The target was an ATPase from Eubacteriales, possibly a single domain of the protein.

Target sequence: MIKNNSKSQDEFYNYILQYLNKYVEVYTYFSNNLLYGKVIEVTPFYITISNEHTIKNSSSNSEISTFYLPLNSIISIKKL

Starting antibody Fv, with heavy and light chains each numbered sequentially: VH: EVQLVESGGGLIQPGGSLRLSCAASGLTFSDYYISWVRQAPGKGLEWVSVIYALGTTYYADSVKGRFTISRDNSKNTLYLQMNSLRAEDTAVYYCARLGVISASWGQGTLVTVSS VL: DIQMTQSPSSLSASVGDRVTITCQASQDIEDALNWYQQKPGKAPKLLIYDATSLQTGVPSRFSGSGSGTDFTFTISSLQPEDIATYYCQQFDVNGSTFGQGTRLEIK

In silico complex, binder last:
């Protein structure tokens, strides 16, 4: 797990590439709750998280949501 | 609506060099990573290389030291510089967006390395 | 360095048959496995992503299962338009590996 305290967005981009195609737990400035999902895209400005294959699999959890998280909004991220 | 179009293939002698291009449209090219994948005639798919938005690259062992992937974001173009070409490099070369839900592939450009 | 072993290398089946293709990874890749269809002279087309998820616009007769190292691709009722070569694909930030392919023919 790492908190986003890098001095440049470019440094954080290069670091966060390791999470591409991985399931993660993310904490952002925009939410009171942790966000869980798979990182399906990483750009210099944001990551994309999909919850399609969350750990809690049920028929009620089959709804797919895609979250676009600005890199500078990320407080912490860790691989599950 | 992402479109990828390869060009630059042709016939070259062993030991020669060739540069492939991939023109991209329908996406903000500068934000995204893109790969090269090749397919020898009658054979399977082989990943070749990837370049990330800020320039980090990776290569298959079979091409390390001979091939260089690069990008020109002002032209929305991906390149593959191929040096010291060998007969086993003969293939159709695709540029492709791998590892995304909406994968996109070009139609490929043929490189033939033959005496 | 991950190797993908796909079987069979070719198979022939009748319209309406259930077709099964397998792929084995040399190490645990969780669900990071995709299935592609390639018709002669065309670029590959993504059918299944993340081992089990059906790509938009792909018919429901196609499915995928498995996790870890052992993966299965299934066509529940083979159609004439399914003549193609099928590939499994592993993807990670530092590279990708394809299986050797399975050529599917219709009798």
């Amino acid at each position: 797990m790492i908190k986003n305290n890098s001095k440049s967005q470019d440094e954080f981009y290069n670091y966060i590439l390791q999470y591409l195609n991985k399931y993660v737990e993310v904490y952002t400035y925009f939410s009171n709750n942790l966000l869980y999902g798979k990182v399906i895209e990483v750009t210099p400005f944001y990551i994309t998280i999909s919850n399609e294959h969350t750990i809690k699999n049920s028929s009620s959890n089959s709804e797919i949501s895609t979250f676009y998280l600005p890199l500078n909004s990320i407080i912490s991220i860790k691989k599950l | 609506e992402v479109q990828l179009v390869e060009s630059g293939g042709g016939l070259i002698q062993p030991g020669g060099s060739l540069r492939l291009s991939c023109a991209a449209s329908g996406l903000t090219f500068s934000d995204y990573y893109i790969s090269w994948v090749r397919q020898a005639p009658g054979k399977g798919l082989e990943w070749v290389s990837v370049i990330y938005a800020l320039g980090t690259t990776y290569y298959a062992d079979s091409v390390k030291g001979r091939f260089t992937i690069s990008r020109d974001n002002s032209k929305n173009t991906l390149y593959l510089q191929m040096n010291s070409l060998r007969a086993e490099d003969t293939a159709v070369y695709y540029c492709a967006r791998l590892g995304v839900i909406s994968a996109s592939w070009g139609q490929g450009t043929l490189v033939t390395v033959s005496s | 360095d991950i190797q993908m072993t796909q079987s069979p290398s070719s198979l022939s089946a009748s319209v309406g048959d259930r077709v099964t293709i397998t792929c084995q990874a040399s190490q645990d890749i969780e669900d990071a496995l995709n299935w592609y269809q390639q018709k002669p002279g065309k670029a590959p087309k993504l059918l299944i992503y993340d081992a089990t998820s059906l790509q938009t616009g792909v018919p429901s007769r196609f499915s995928g299962s498995g996790s870890g190292t052992d993966f299965t691709f299934t066509i529940s009722s083979l159609q004439p338009e399914d003549i193609a070569t099928y590939y499994c694909q592993q993807f990670d930030v530092n590279g990708s590996t394809f299986g050797q392919g399975t050529r599917l023919e219709i009798k």

All structures and effects on binding were computed predictions, and none was measured.

## Candidate 1: light S53I

Light Ser53, in CDR-L2, hydrogen-bonded to Glu52 and His53 in a target loop. Adding S53I to the binder was predicted to make binding tighter, and the candidate became the working design.

Isoleucine packed against the same two residues. Light Asp50 gained a hydrogen bond to target His53, and heavy Val100 settled against target Leu20 and Asn21. The added packing probably outweighed the loss of the serine hydroxyl.

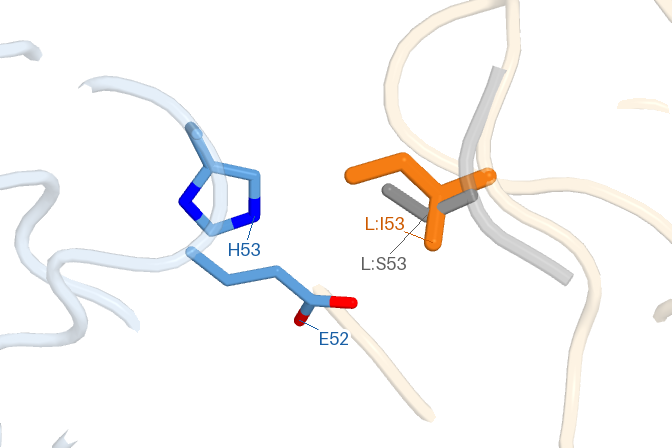
Light S53I beside target Glu52 and His53, with the old side chain in gray, the new one in orange and target residues in blue. Throughout, dashed lines are the polar contacts of just the one model drawn; the text goes by what most predictions agree on, which may be fewer bonds.

## Candidate 2: heavy I101R and light I53S

Heavy Ile101, in CDR-H3, packed against Ile40 on a target strand, while light Ile53 lay against target Glu52 and His53. The model suggested that I101R, with the reversion I53S, left affinity higher than before. This pair was carried forward in the working design.

Arg101 kept the Ile40 contact, hydrogen-bonded to target Ser50 and formed a salt bridge with target Glu52. Light Ser53 recovered its hydrogen bonds. Arginine probably suited the site because its hydrocarbon stem could cover Ile40 while its charged tip reached the polar residues. It may also have offset repulsion from light Asp50, now close to target Glu52.

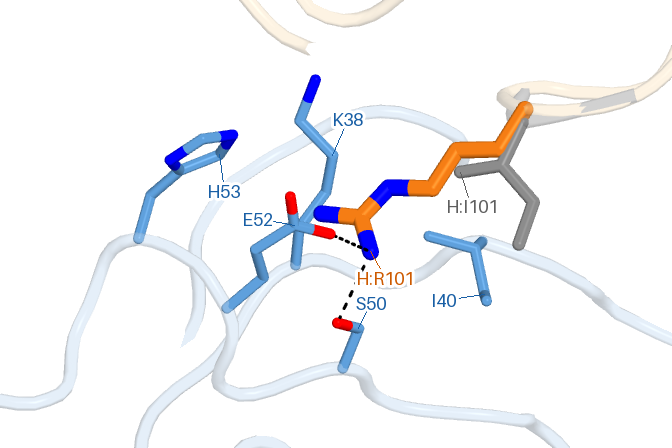
Heavy I101R among target Lys38, Ile40, Ser50, Glu52 and His53.

## Candidate 3: heavy D31T and Y52D

Heavy Asp31, in CDR-H1, rested on target Thr43 and Phe45, and heavy Tyr52, in CDR-H2, covered Leu17 on a target helix. Relative to the working design, D31T with Y52D made the predicted interaction much weaker.

The antibody could no longer be placed reliably. A carboxylate facing leucine would be costly to strip of water, although the two changes could not be assessed separately.

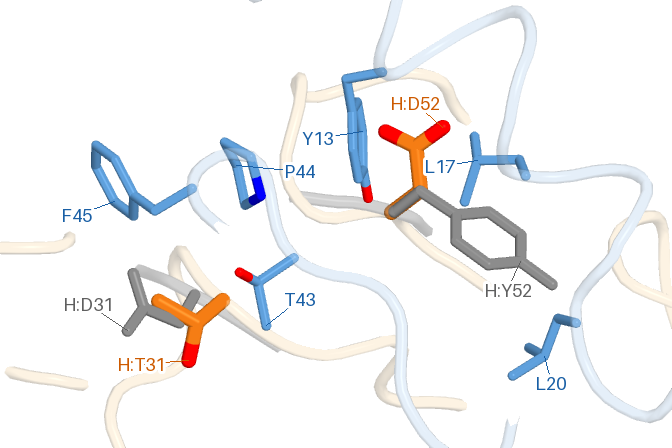
Heavy D31T and Y52D with target Tyr13, Leu17, Leu20, Thr43, Pro44 and Phe45.

## Candidate 4: heavy Y32T and R101Y

Heavy Tyr32, in CDR-H1, packed on target Glu41 and hydrogen-bonded to target Tyr46. Heavy Arg101 engaged target Ile40, Ser50 and Glu52. Per the model, Y32T with R101Y lowered affinity sharply.

Neither replacement held a consistent contact, the binding pose shifted, and light Tyr49 and Ser53 lost interactions with target Glu52. Threonine was probably too short to replace the ring, and tyrosine could not supply arginine's charge. Either could have driven the loss.

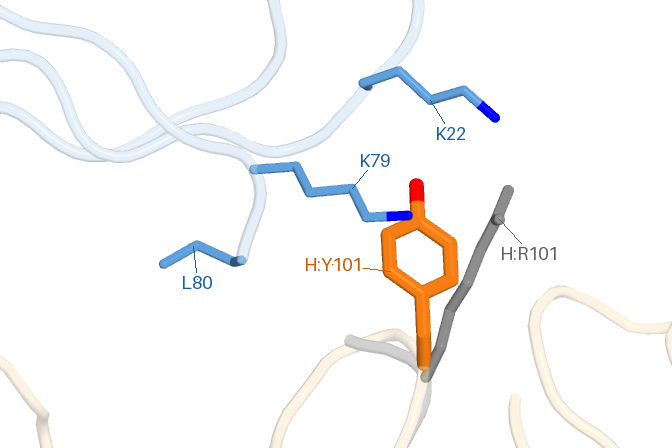
Heavy R101Y near target Lys22, Lys79 and Leu80, with the earlier binder superimposed on the new pose.

## Candidate 5: heavy R97N and light D31F

Heavy Arg97, in CDR-H3, formed a salt bridge with target Glu41. Light Asp31, in CDR-L1, formed another with target Lys38, and both packed on and hydrogen-bonded to target Tyr23. With R97N and D31F, predicted binding fell far below that of the working design.

Asn97 made no lasting contact, while Phe31 packed on target Tyr23 and His53. The light chain gained contacts nearby, but heavy Tyr32 lost its hold on target Glu41 and Tyr46. The new packing apparently could not compensate for removing both salt bridges.

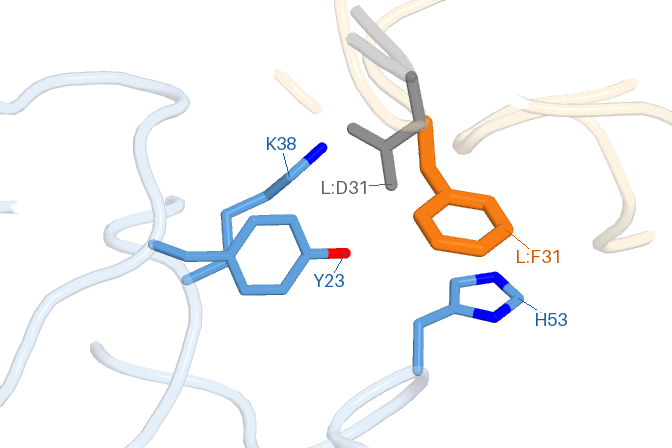
Light D31F beside target Tyr23, Lys38 and His53.

## Candidate 6: heavy A53Y

Heavy Ala53, in CDR-H2, sat against target Tyr13 and Pro44, with a backbone hydrogen bond to Tyr13. The predicted effect of A53Y, judged against the working design, was a reduction in binding.

Tyrosine touched the same residues but lost the hydrogen bond. Heavy Asp31 and Tyr32 also lost contacts, suggesting that the ring was too bulky and displaced neighboring CDR-H1.

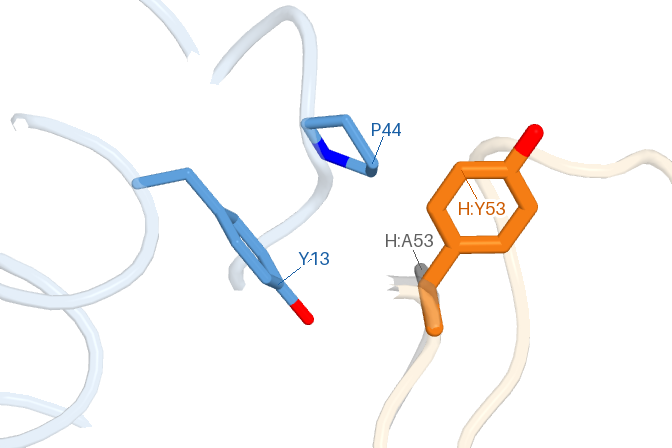
Heavy A53Y beside target Tyr13 and Pro44.

## Candidate 7: heavy Y33F and V100A

Heavy Tyr33, in CDR-H1, packed on target Leu20, and heavy Val100, in CDR-H3, contacted target Leu20, Asn21 and Ile40. Introducing Y33F and V100A was expected to make binding much weaker.

Phe33 still reached Leu20, whereas Ala100 touched only Ile40. Trimming valine plausibly left a gap in the packing, but a role for the missing tyrosine hydroxyl could not be excluded.

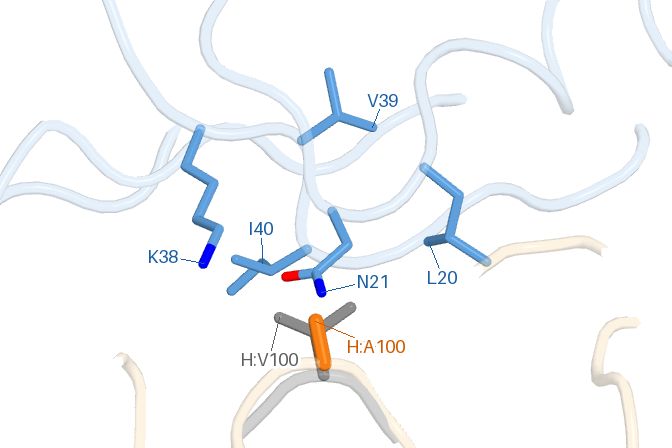
Heavy V100A among target Leu20, Asn21, Lys38, Val39 and Ile40.

## Candidate 8: heavy Y52I and R97Y

Heavy Tyr52 lay on target Leu17, and heavy Arg97 paired with target Glu41. The model suggested that Y52I with R97Y left affinity far lower than before.

Ile52 preserved the Leu17 contact, but Tyr97 found no stable partner. Heavy Tyr32 gained a hydrogen bond to target Glu41, while heavy Arg101 and light Tyr49 stopped packing on target Glu52. Losing the Glu41 salt bridge was a likely contributor, though isoleucine may also have been a poor substitute for the ring.

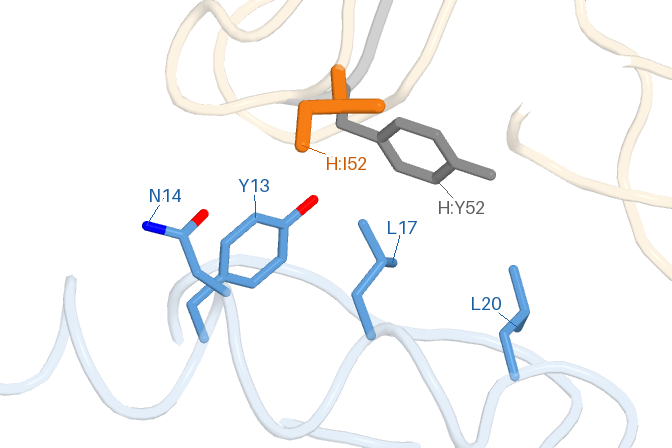
Heavy Y52I with target Tyr13, Asn14, Leu17 and Leu20.

## Candidate 9: light D50Y

Light Asp50, in CDR-L2, packed between target Lys38 and His53, forming a salt bridge with the first and a hydrogen bond with the second. It also lay near the like charge of target Glu52. Relative to the working design, D50Y made the modelled interaction much weaker.

No dependable pose emerged. Any relief of repulsion was probably outweighed by the lost salt bridge and the difficulty of fitting a ring into this polar site.

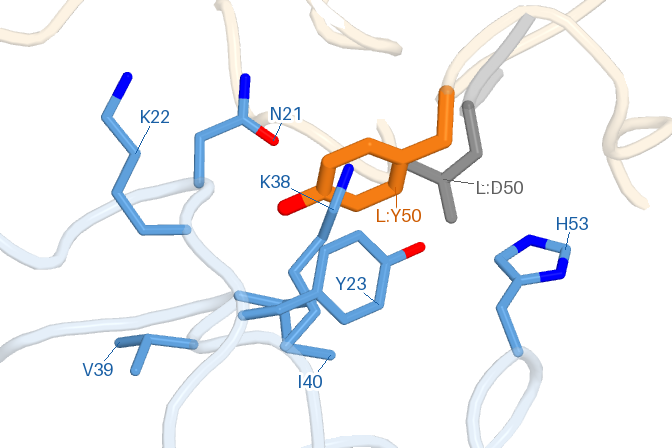
Light D50Y superimposed on the earlier pose, near target Tyr23, Lys38, Ile40 and His53.

## Candidate 10: heavy R101N and light Y49R

Heavy Arg101 spanned target Ile40, Ser50 and Glu52. Light Tyr49, a framework residue, packed on and hydrogen-bonded to that same glutamate. Per the model, R101N with Y49R probably lowered affinity.

Asn101 only grazed Ile40, and Arg49 packed on Ile40 without pairing with Glu52. Heavy Val100 also lost its contacts. An arginine supplied from the light chain thus appeared unable to reproduce the geometry of the one in CDR-H3.

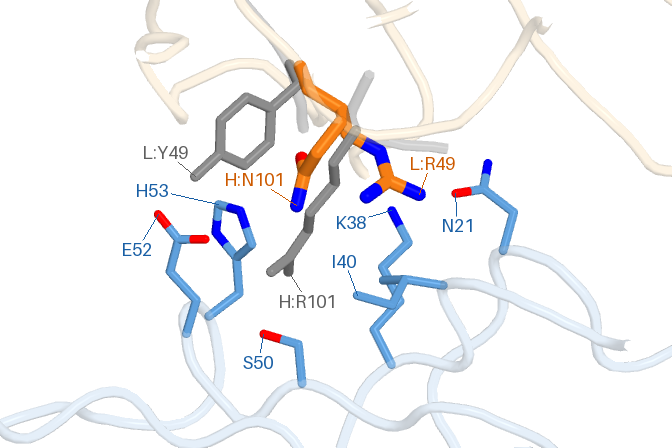
Heavy R101N and light Y49R around target Ile40, Ser50, Glu52 and His53.

## Candidate 11: heavy Y52E and light Y49F

Heavy Tyr52 contacted target Leu17, and light Tyr49 offered its ring and a hydrogen bond to target Glu52. With Y52E and Y49F, computed binding dropped steeply from that of the working design.

The position of the antibody became uncertain. Glutamate put a charge against a nonpolar side chain, and phenylalanine lacked the hydroxyl for hydrogen bonding, so both could have contributed.

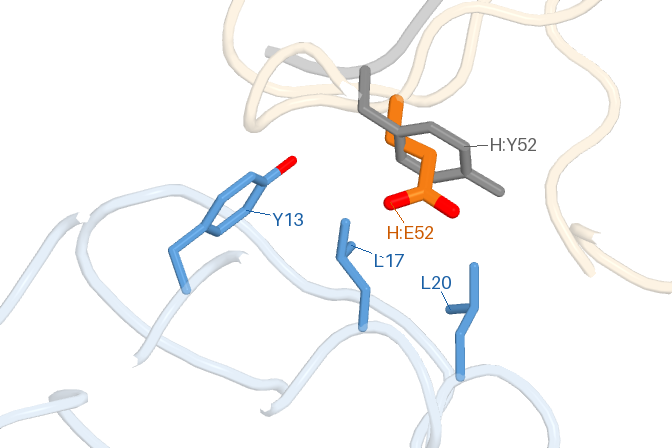
Heavy Y52E superimposed on the earlier pose, beside target Tyr13, Leu17 and Leu20.

## Candidate 12: heavy R97I and light F91L

Heavy Arg97 made the salt bridge to target Glu41. Light Phe91, in CDR-L3, packed on target Leu20 and Asn21 and formed a backbone hydrogen bond to Asn21. The predicted effect of R97I with F91L was a large reduction in binding.

Neither new residue stayed in contact, and heavy Tyr32 again lost target Glu41 and Tyr46. Every replacement of Arg97 so far had removed the positive charge and fared poorly, which suggested that the charge mattered. Each, however, had come with a second change.

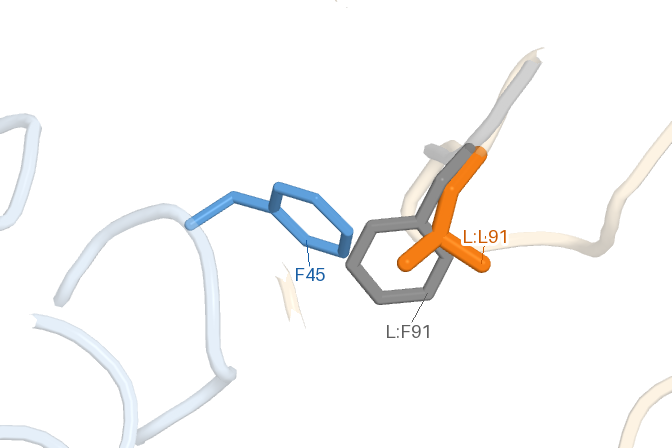
Light F91L with target Phe45, with the earlier binder superimposed on the new pose.

## Candidate 13: heavy Y52K

This candidate altered only heavy Tyr52, the ring covering target Leu17. Adding Y52K was predicted to make binding much weaker.

The model found no convincing arrangement of the complex, so a change at this position was sufficient to disrupt it. Lysine, aspartate and glutamate had all coincided with loss of a defined pose, whereas isoleucine had retained the contact. The site therefore seemed to disfavor charge of either sign.

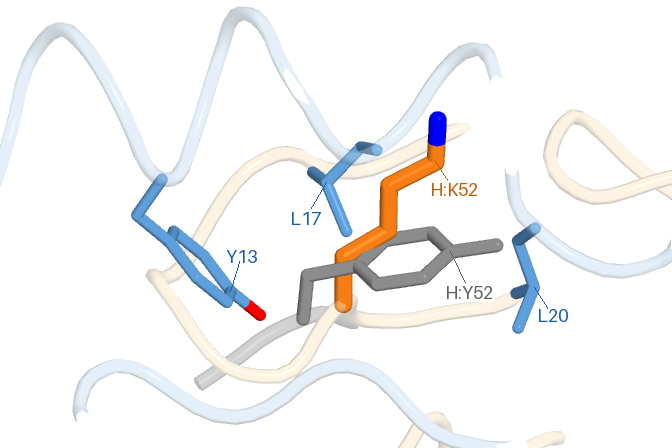
Heavy Y52K superimposed on the earlier pose, beside target Tyr13, Leu17 and Leu20.

## Candidate 14: heavy Y52D and V100W

Heavy Tyr52 packed on target Leu17, and heavy Val100 fitted among target Leu20, Asn21 and Ile40. The model suggested that Y52D with V100W left affinity far below its previous level.

Again, no pose could be trusted. Tryptophan may have overfilled the valine site, but the charge at position 52 could have explained the result alone.

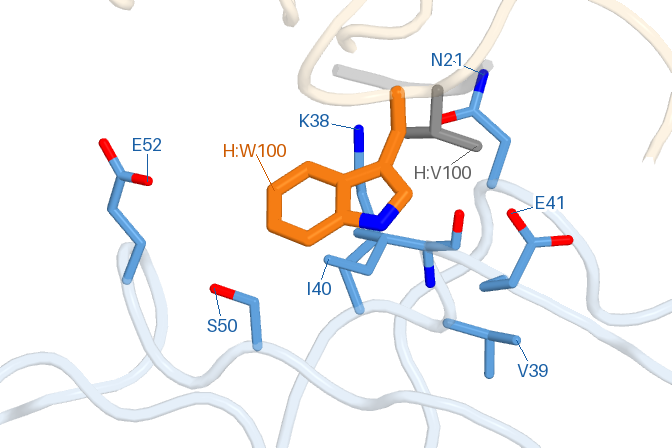
Heavy V100W superimposed on the earlier pose, near target Asn21, Lys38, Val39, Ile40 and Glu41.

## Candidate 15: heavy L54H

Heavy Leu54, in CDR-H2, packed against Asp10 and Tyr13 on the target helix and Pro44 in a target loop. Relative to the working design, L54H made the predicted interaction weaker.

Histidine kept these contacts and added a hydrogen bond to Asp10, while heavy Arg101 lost its packing on target Glu52. The local contacts did not explain the decline, although leucine may have better suited the nonpolar faces of Tyr13 and Pro44.

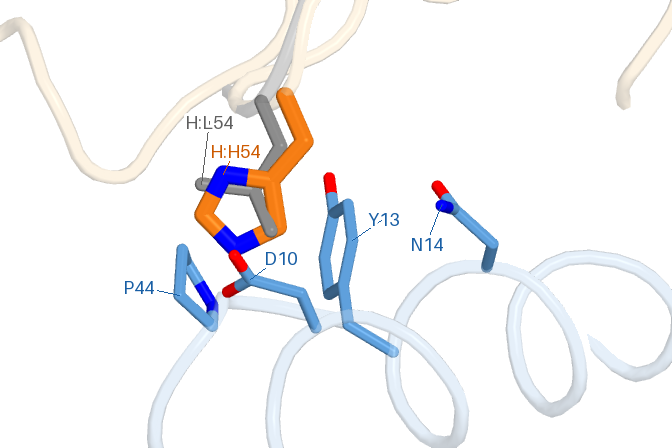
Heavy L54H among target Asp10, Tyr13, Asn14 and Pro44.

## Final design and target preferences

Candidate 2 was the best overall, with a confidently modelled interface and much stronger predicted binding than the start. Because light Ser53 had been restored, heavy I101R alone accounted for the difference.

Final sequence: VH: EVQLVESGGGLIQPGGSLRLSCAASGLTFSDYYISWVRQAPGKGLEWVSVIYALGTTYYADSVKGRFTISRDNSKNTLYLQMNSLRAEDTAVYYCARLGVRSASWGQGTLVTVSS VL: DIQMTQSPSSLSASVGDRVTITCQASQDIEDALNWYQQKPGKAPKLLIYDATSLQTGVPSRFSGSGSGTDFTFTISSLQPEDIATYYCQQFDVNGSTFGQGTRLEIK

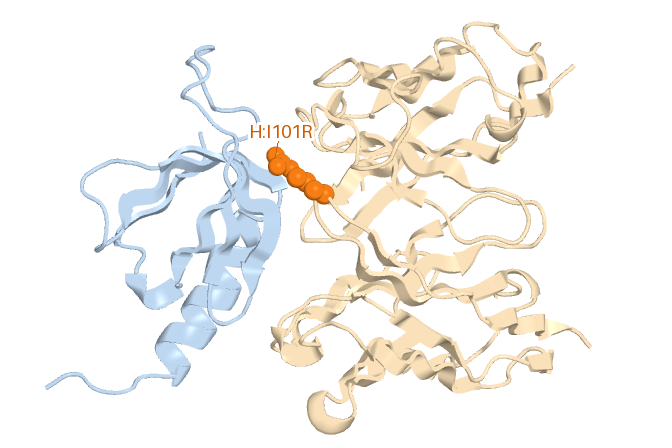
The final complex, with the target in pale blue, the binder in pale orange and the side chain that differs from the start as orange spheres.

The predictions favored complementary charges along the target's strands and adjoining loop. The clearest case was heavy Arg101, which covered target Ile40 while reaching Ser50 and Glu52. Light Asp50 appeared important opposite target Lys38, and paired changes supported keeping light Asp31 there and heavy Arg97 opposite target Glu41. Light position 53 accommodated serine or isoleucine, but isoleucine's advantage was seen only without Arg101.

Elsewhere, the predictions favored uncharged side chains of matching size: tyrosine at heavy 52 over target Leu17, alanine at heavy 53 and leucine at heavy 54 against target Tyr13 and Pro44. Less direct evidence supported heavy Val100 and light Phe91 around target Leu20 and Asn21, along with the hydrogen-bonding tyrosines at heavy 32 and light 49. The model disfavored charge against Leu17, a bulky ring at heavy 53, and trading established salt bridges for aromatic side chains.